# Two Helices Against a YfiR Family Protein: A Study in Side-Chain Choice

## The starting design and how it sits

The target is a bacterial protein of the YfiR family. Every structure and every outcome described here was computed, not measured at the bench.

Target sequence: MPSLRGIALAGSISVVLATGAFGEQAAPQDILFGIRHIFPAATKIGVVYPPSQQKKAFEFQDLGAKEGYEVLIGAVKKAKQIKEVYNGMYQAGIKVLVLLGTDPVLDKTLPFLIKASRRDFLPVIGSKEEHVKEGLALAMVKSSDGKWYIAVNDKVCRRLAIKFGEKVQPLLRSIAAQ

The binder is a minibinder of 70 residues, with two helices joined by a glycine-rich loop.

Starting binder sequence: QSEREELLKEVKRAFENYQWYKKEYKKHKKKIGGGGANDKDKNTLKYLKNSYEFSLEYFIEIYKEFKKSQ

The two are predicted to dock like this:
Amino acid sequence: MPSLRGIALAGSISVVLATGAFGEQAAPQDILFGIRHIFPAATKIGVVYPPSQQKKAFEFQDLGAKEGYEVLIGAVKKAKQIKEVYNGMYQAGIKVLVLLGTDPVLDKTLPFLIKASRRDFLPVIGSKEEHVKEGLALAMVKSSDGKWYIAVNDKVCRRLAIKFGEKVQPLLRSIAAQ
Amino acid sequence: QSEREELLKEVKRAFENYQWYKKEYKKHKKKIGGGGANDKDKNTLKYLKNSYEFSLEYFIEIYKEFKKSQ
């Protein structure tokens, strides 16, 4: 482990990213902290997750409830299901949607979510930087040193009129959009 | 041992989740049964129905895992 990290330091940043803990999403408590300081009026959160993340979805829901959030969770086994899950949660009044986990099924939901987010003015928080590059507003992720940050798509955030509170400002990192 | 205890906690949580969606689905379906359903009601009902069905499948799956852990 240390020797592999040392080898990667020699300047193969892409090798580190390729061999690092892909999909290291910020912990639920950090995501909730971000939501509180980006979307202070939000009280209802939607969480979309693959079946492999069922336990973490429960943890997110329970932790959110302790902080005063109503958290709706919706499993997605196949990307096609995203339309019904999203529309149901949106109509139920969520103010922000979280993608939980880095399973490829979630990547396949992005074409729909990018379009739906912009149509409905509903922020969608991705689980990795690539989601932001593809067109989601932001993602809450960990770097290799375990510190979390907020990857942001500046253009999408402006379109959705997203305001970042003072306490999350040091965590923001603008991502070059495609 | 510890793994079995964690599995039991997950079974209980999964059962609670299933029961919640079952209750919410039936409540929401009864609520709109007395009037014309609009698109908002239909979308919410579809979400609750899918969540009810999935939560049952997950509960059954995790319960089978727990039984195997004896």

Both helices faced the target. On helix 1, the binder's E10, R13 and N17 lay against the target's F58, with E10 also touching K55 and R13 bonded to Q61 and D62, the latter through a salt bridge. Y21 reached the backbone of the target's I73. On helix 2, K40 and N43 lay near the target's Q91, K46 and N50 near E84, and Y47 against G88 and M89 while hydrogen bonding to the I73 backbone. Further along, F54 rested on the target's P51, A75 and K77, E57 paired with K77, and Y58 covered Q54 and F58. This design was the first baseline.

## N50H and Y58F

The first round changed N to H at position 50 and Y to F at position 58, both on helix 2. In simulations of the complex with the target, the double variant was predicted to bind far more favorably than the baseline, and it became the new baseline. N50 had hydrogen bonded to the target's E84; H50 instead bonded to the backbone of A75 and packed against Q81 and V85. The binder's F58 kept its predecessor's contacts with the target's Q54 and F58. On helix 1, E10 now formed a salt bridge with the target's K55 but no longer packed on F58. The larger side chain at position 50, still polar, may have helped, but the two substitutions were not separated.

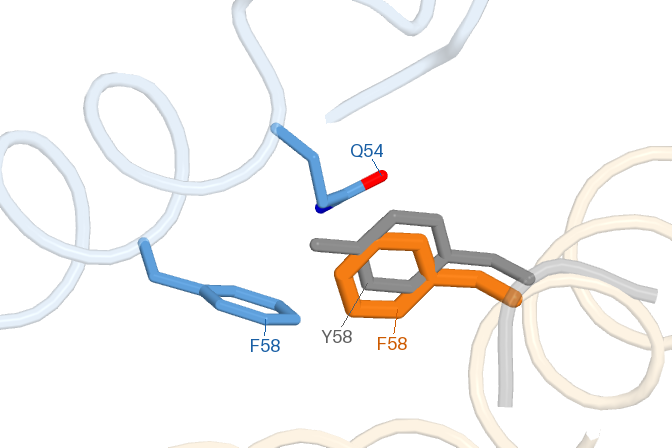
Y58F in the binder, with the old side chain in gray, the new one in orange, and the target's Q54 and F58 in blue. Only one of the repeated predictions is pictured each time, with dashes for its possible hydrogen bonds; the text follows the consensus of the predictions, so the two can differ.

## K40Q and H50F

Next, K became Q at position 40 and H became F at position 50. As a variant of the baseline, this pair was predicted to be a far weaker binder, and the baseline stood. K40 had packed on the target's Q91, and H50 had held the A75 backbone. The model settled on no reliable placement for the variant, so its contacts cannot be read. F50 cannot make the side-chain hydrogen bond that H50 made, a plausible cost, though K40Q may share the blame.

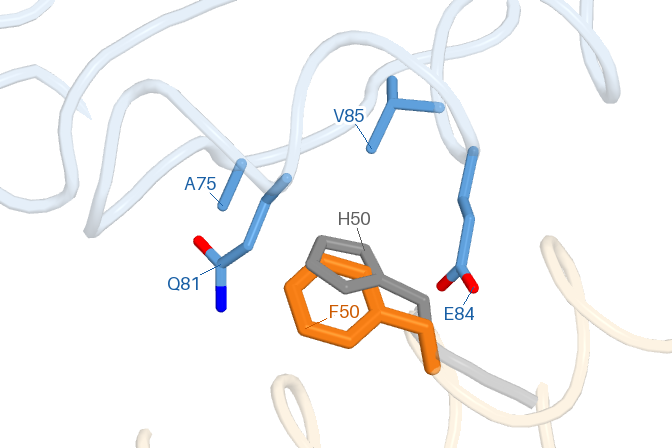
H50F in the binder, shown with the target's A75, Q81, E84 and V85.

## R13E

This round replaced R with E at position 13 on helix 1. When the substitution was introduced into the baseline, predicted binding was greatly weakened, and it was not kept. R13 had packed on the target's F58, hydrogen bonded to Q61 and formed a salt bridge with D62. No dependable pose emerged for E13. The likely reason is charge: an acidic side chain would face the acidic D62, turning attraction into repulsion.

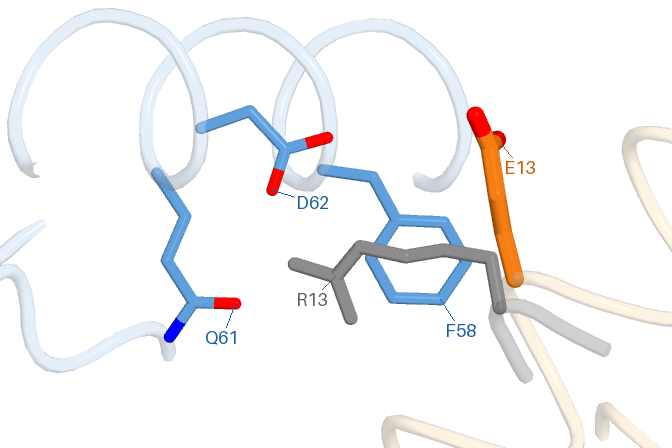
R13E in the binder, beside the target's F58, Q61 and D62.

## R13W

The same position was then changed from R to W. Following this substitution, predicted binding to the target was much reduced, so R13 stayed. Tryptophan offers a broad aromatic surface that might have suited the target's F58, but it carries no charge to pair with D62. That missing charge probably mattered, although the model again gave no trustworthy placement from which to check.

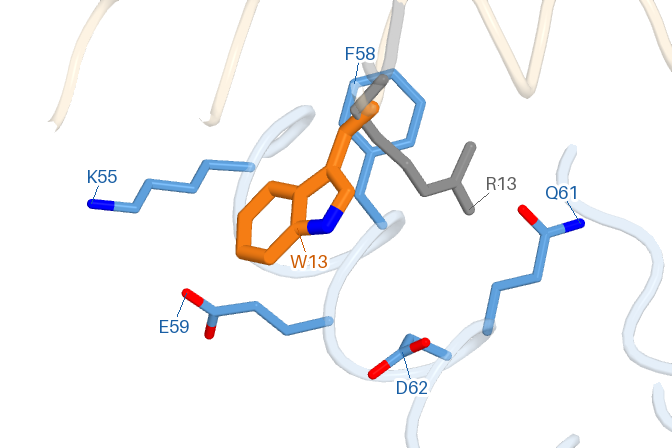
R13W in the binder, with the target's K55, F58, E59, Q61 and D62.

## H50M

Here H alone was changed to M at position 50. Following the substitution, the modelled complex showed severely impaired binding, and H50 was retained. M50 still packed on the target's Q81 and now touched E84, but the hydrogen bond to the A75 backbone and the contact with V85 were gone. Y47 also lost its contact with the target's L72. Methionine is flexible and greasy enough to fill space, but it cannot replace histidine's hydrogen bond, which probably explains much of the loss.

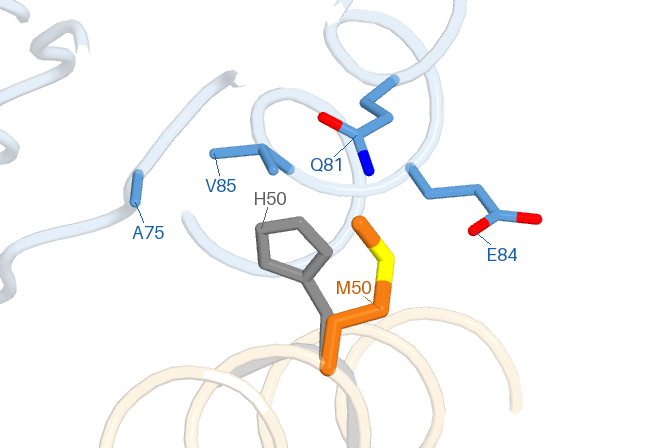
H50M in the binder, near the target's A75, Q81, E84 and V85.

## F54L

F was replaced by L at position 54 on helix 2. In simulations of the complex with the target, this variant was predicted to bind less favorably than the baseline, by a plain margin, and F54 remained. L54 kept its packing on the target's A75 and K77 but no longer reached P51. Nearby, H50 gained a hydrogen bond to E84, while K46 lost its contact with E84 and Y47 its contact with L72. The smaller side chain may simply have covered less surface, but with gains and losses mixed, that remains tentative.

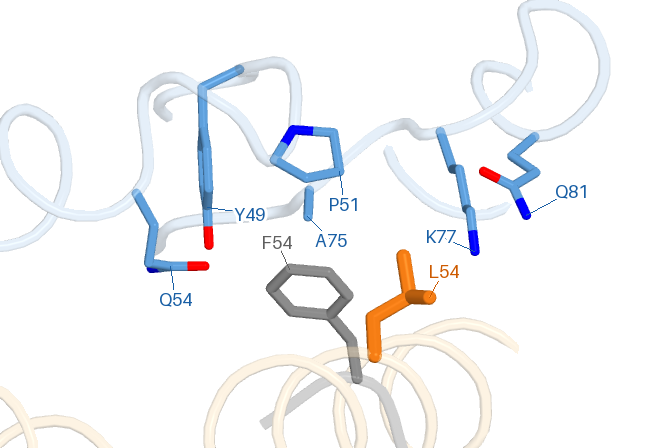
F54L in the binder, among the target's Y49, P51, Q54, A75, K77 and Q81.

## K40R

At position 40, near the start of helix 2, K was changed to R. As a variant of the baseline, K40R was predicted to be a weaker binder, by a plain margin, and K40 was kept. The contacts do not explain this: R40 still packed on the target's Q91 and even added a hydrogen bond to it. An extra bond in a model does not guarantee a better complex.

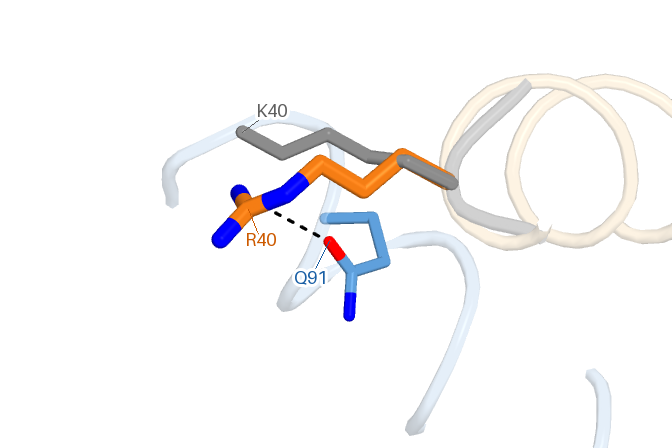
K40R in the binder, facing the target's Q91.

## E6D, E10S and E57S

Three acidic positions changed together: E to D at position 6, E to S at position 10, and E to S at position 57. When they were introduced into the baseline, predicted binding was weakened, plainly but not drastically, and none was kept. E10 had formed a salt bridge with the target's K55 and E57 one with K77; neither serine held a lasting contact. E6 had only grazed K55, and D6 lost even that. Losing two charge pairs is a reasonable explanation, but the round cannot say which substitution mattered most.

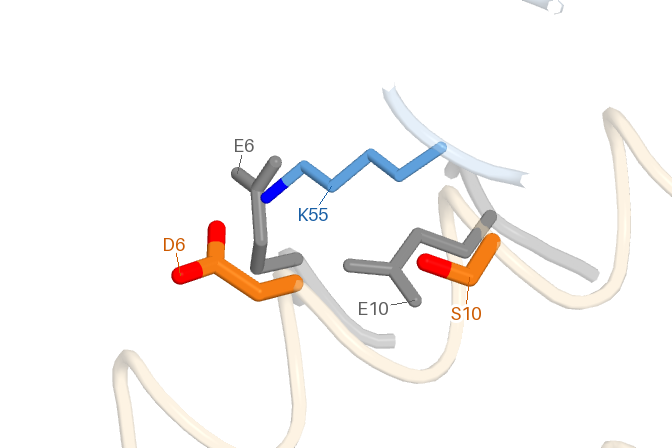
E10S and E6D on the binder's first helix, with the target's K55.

## E6I, R13F and F58Q

This round combined E to I at position 6, R to F at position 13, and F to Q at position 58. Following these substitutions, binding to the target was predicted to be far poorer, and the baseline was unchanged. F13 gave up the charge that R13 had directed at the target's D62, and Q58 replaced an aromatic ring that had packed on Q54 and F58. Either could have hurt, but the variant had no reliable pose and the effects cannot be divided.

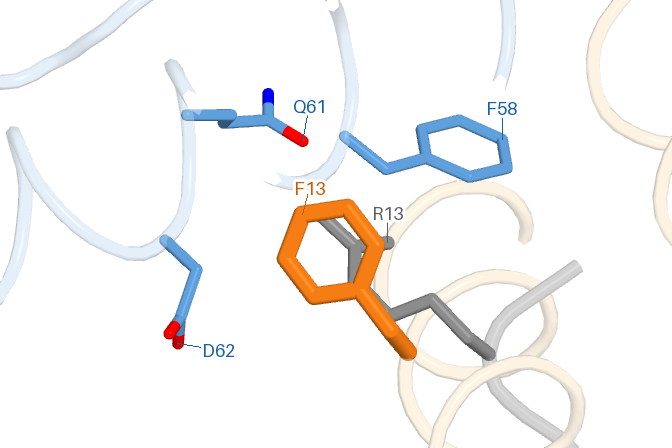
R13F in the binder, beside the target's F58, Q61 and D62.

## A14L and F54Y

A was enlarged to L at position 14, and F became Y at position 54. Following the pair, the modelled complex showed strongly impaired binding, and both original residues stayed. A14 had made only slight contact with the target's F58, while F54 lay against P51, A75 and K77. Added bulk at position 14 or a hydroxyl at position 54 might be hard to fit, but without a dependable pose this is only a suggestion.

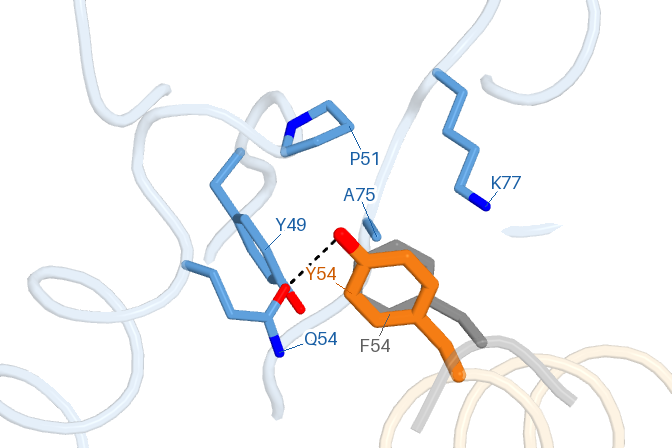
F54Y in the binder, near the target's Y49, P51, Q54, A75 and K77.

## E10L

E was changed to L at position 10, alone. In simulations of the complex with the target, this variant was predicted to bind far more favorably than the baseline, and L10 was carried forward. The salt bridge to K55 was lost, yet L10 packed on both K55 and the target's F58. A greasy side chain probably suits the aromatic F58 better than a charged one does. H50 also gained contact with E84, including a hydrogen bond, while K46 lost its contact with E84 and Y47 its contacts with L72 and V85.

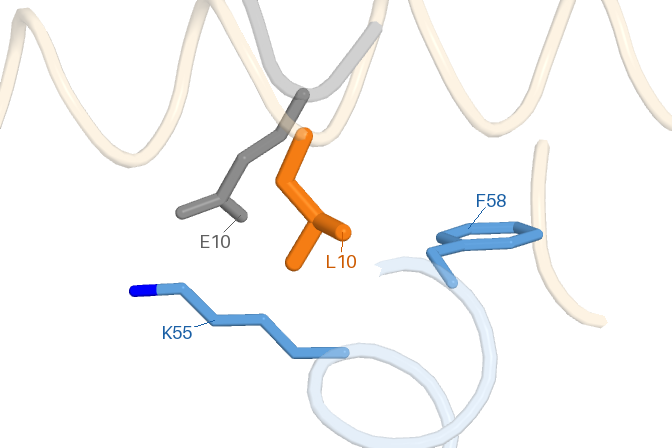
E10L in the binder, against the target's K55 and F58.

## T44I, E53K and F54M

Three helix 2 positions changed: T to I at 44, E to K at 53, and F to M at 54. As a variant of the baseline, the triple was predicted to be a stronger binder, by a plain margin, and all three were carried forward. I44 packed on the target's Q91 and A92, where T44 had only grazed Q91. M54 kept A75 but gave up P51 and K77, and position 53 held no lasting contact before or after. Y47 regained V85. The new greasy contact at position 44 is a plausible source of the gain, though it was not tested alone.

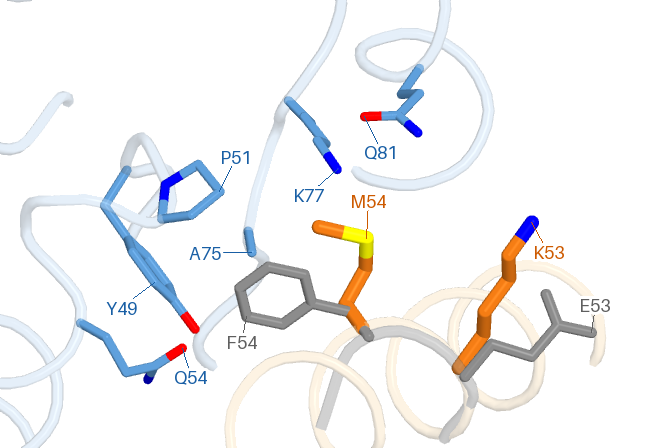
F54M and E53K in the binder, with the target's Y49, P51, Q54, A75, K77 and Q81.

## L10K, I44F and F58M

Next came L to K at position 10, I to F at position 44, and F to M at position 58. When these were introduced into the baseline, predicted binding was greatly weakened, and all were dropped. K10 only grazed the target's F58 and E59, losing its packing on K55, a residue of like charge. F44 exchanged Q91 for G88 while keeping A92, and N43 lost Q91. M58 actually touched more, adding the target's K55 and F58 to Q54. The lysine at position 10 is a likely culprit, but not a proven one.

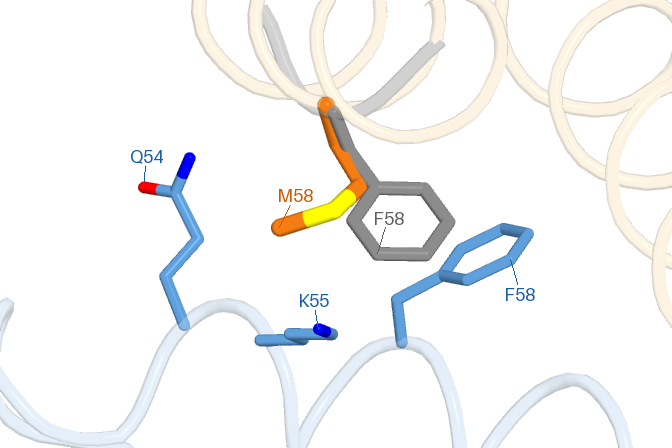
F58M in the binder, near the target's Q54, K55 and F58.

## A14Y and Y47W

A became Y at position 14 and Y became W at position 47. Following these substitutions, predicted binding to the target was severely reduced, and the baseline held. W47 kept packing on V85, G88 and M89 and added L72, but lost the hydrogen bond to the I73 backbone. Y14 packed on the target's Q54 and F58, while L10 lost its contact with that F58. The bulkier Y14 may have displaced L10, and the lost bond may also have counted.

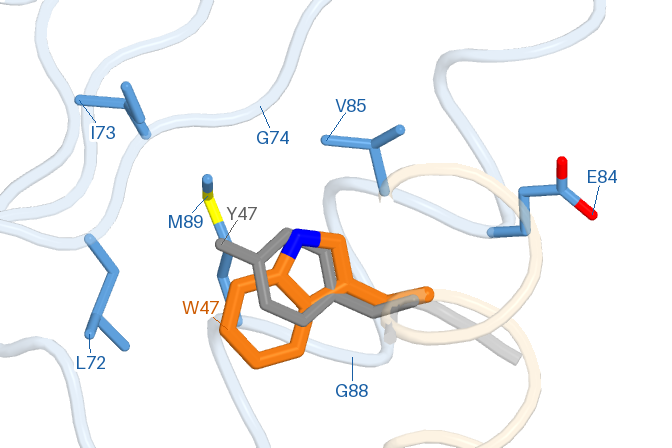
Y47W in the binder, among the target's L72, I73, G74, E84, V85, G88 and M89.

## Y25L, D41S and K64N

This round changed Y to L at position 25, D to S at position 41, and K to N at position 64. Following the three substitutions, the modelled complex showed essentially unchanged binding, and the baseline was kept. None of these positions held a lasting contact with the target before or after, which fits the flat result.

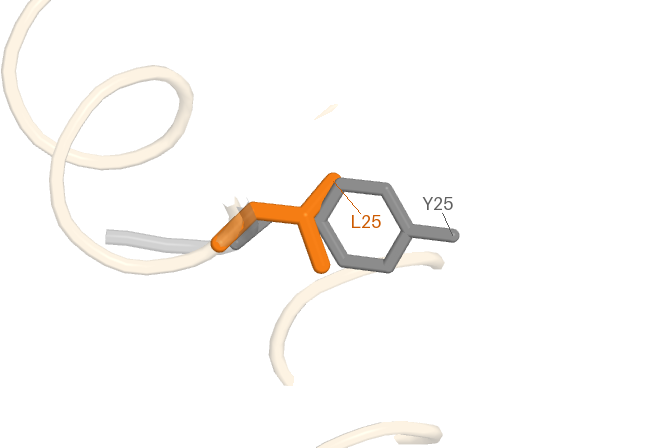
Y25L in the binder, at a site with no target residue close enough to draw.

## R13K, A14K and K46H

This round changed R to K at position 13, A to K at position 14, and K to H at position 46. In simulations of the complex with the target, the triple was predicted to bind far less favorably than the baseline, and none was adopted. K13 kept the salt bridge with D62 and the packing on the target's F58, but lost the hydrogen bond to Q61. K14 gained one to Q54, and H46 packed on E84. L10, however, lost its contacts with both K55 and F58. Crowding from K14 could explain that, though the substitutions were not separated.

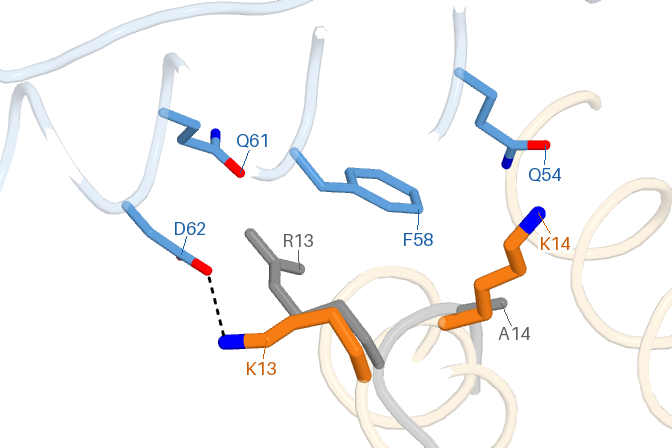
R13K and A14K in the binder, with the target's Q54, F58, Q61 and D62.

## The final design

The overall best is therefore the baseline that emerged from T44I, E53K and F54M, which also carries N50H, Y58F and E10L. It is predicted to bind far better than the starting design.

Final binder sequence: QSEREELLKLVKRAFENYQWYKKEYKKHKKKIGGGGANDKDKNILKYLKHSYKMSLEFFIEIYKEFKKSQ

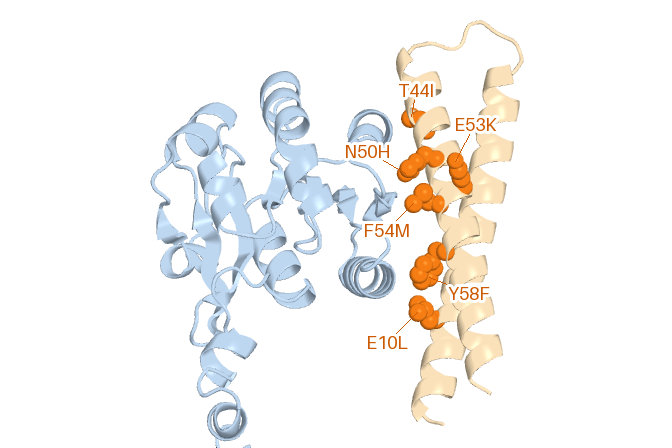
The whole final complex, with the target in pale blue, the binder in pale orange, and the side chains that differ from the start as orange spheres.

## What this target wants from a binder

The predictions favor a first helix that sets a greasy side chain beside a positive one. Leucine at position 10 suits the target's K55 and F58; glutamate there was predicted to be clearly poorer, and lysine fared badly in company. Position 13 favors arginine, which meets F58, Q61 and D62 together. Acidic and uncharged aromatic replacements did badly, the phenylalanine only in a mixed round, and lysine did not rescue another. Position 14 is best left small, since every larger residue tried there came with a large predicted loss, though always alongside other changes.

On the second helix, position 50 favors histidine, polar and able to bond to the A75 backbone; methionine, tested alone, was predicted to be far weaker. Tyrosine at position 47 offers both packing and a hydrogen bond to the I73 backbone, and is worth keeping. Isoleucine at position 44 appears to suit Q91 and A92, and lysine at position 40 was preferred to arginine for reasons the contacts do not show. Position 54 is less settled: leucine was predicted to be worse than phenylalanine, yet methionine arrived in a successful group. Phenylalanine at position 58 is likewise favored only through combined rounds.

What the predictions advise against is negative charge facing D62, bulk at position 14, and the loss of side-chain hydrogen bonds to the target's backbone. Substitutions far from the interface are expected to change little.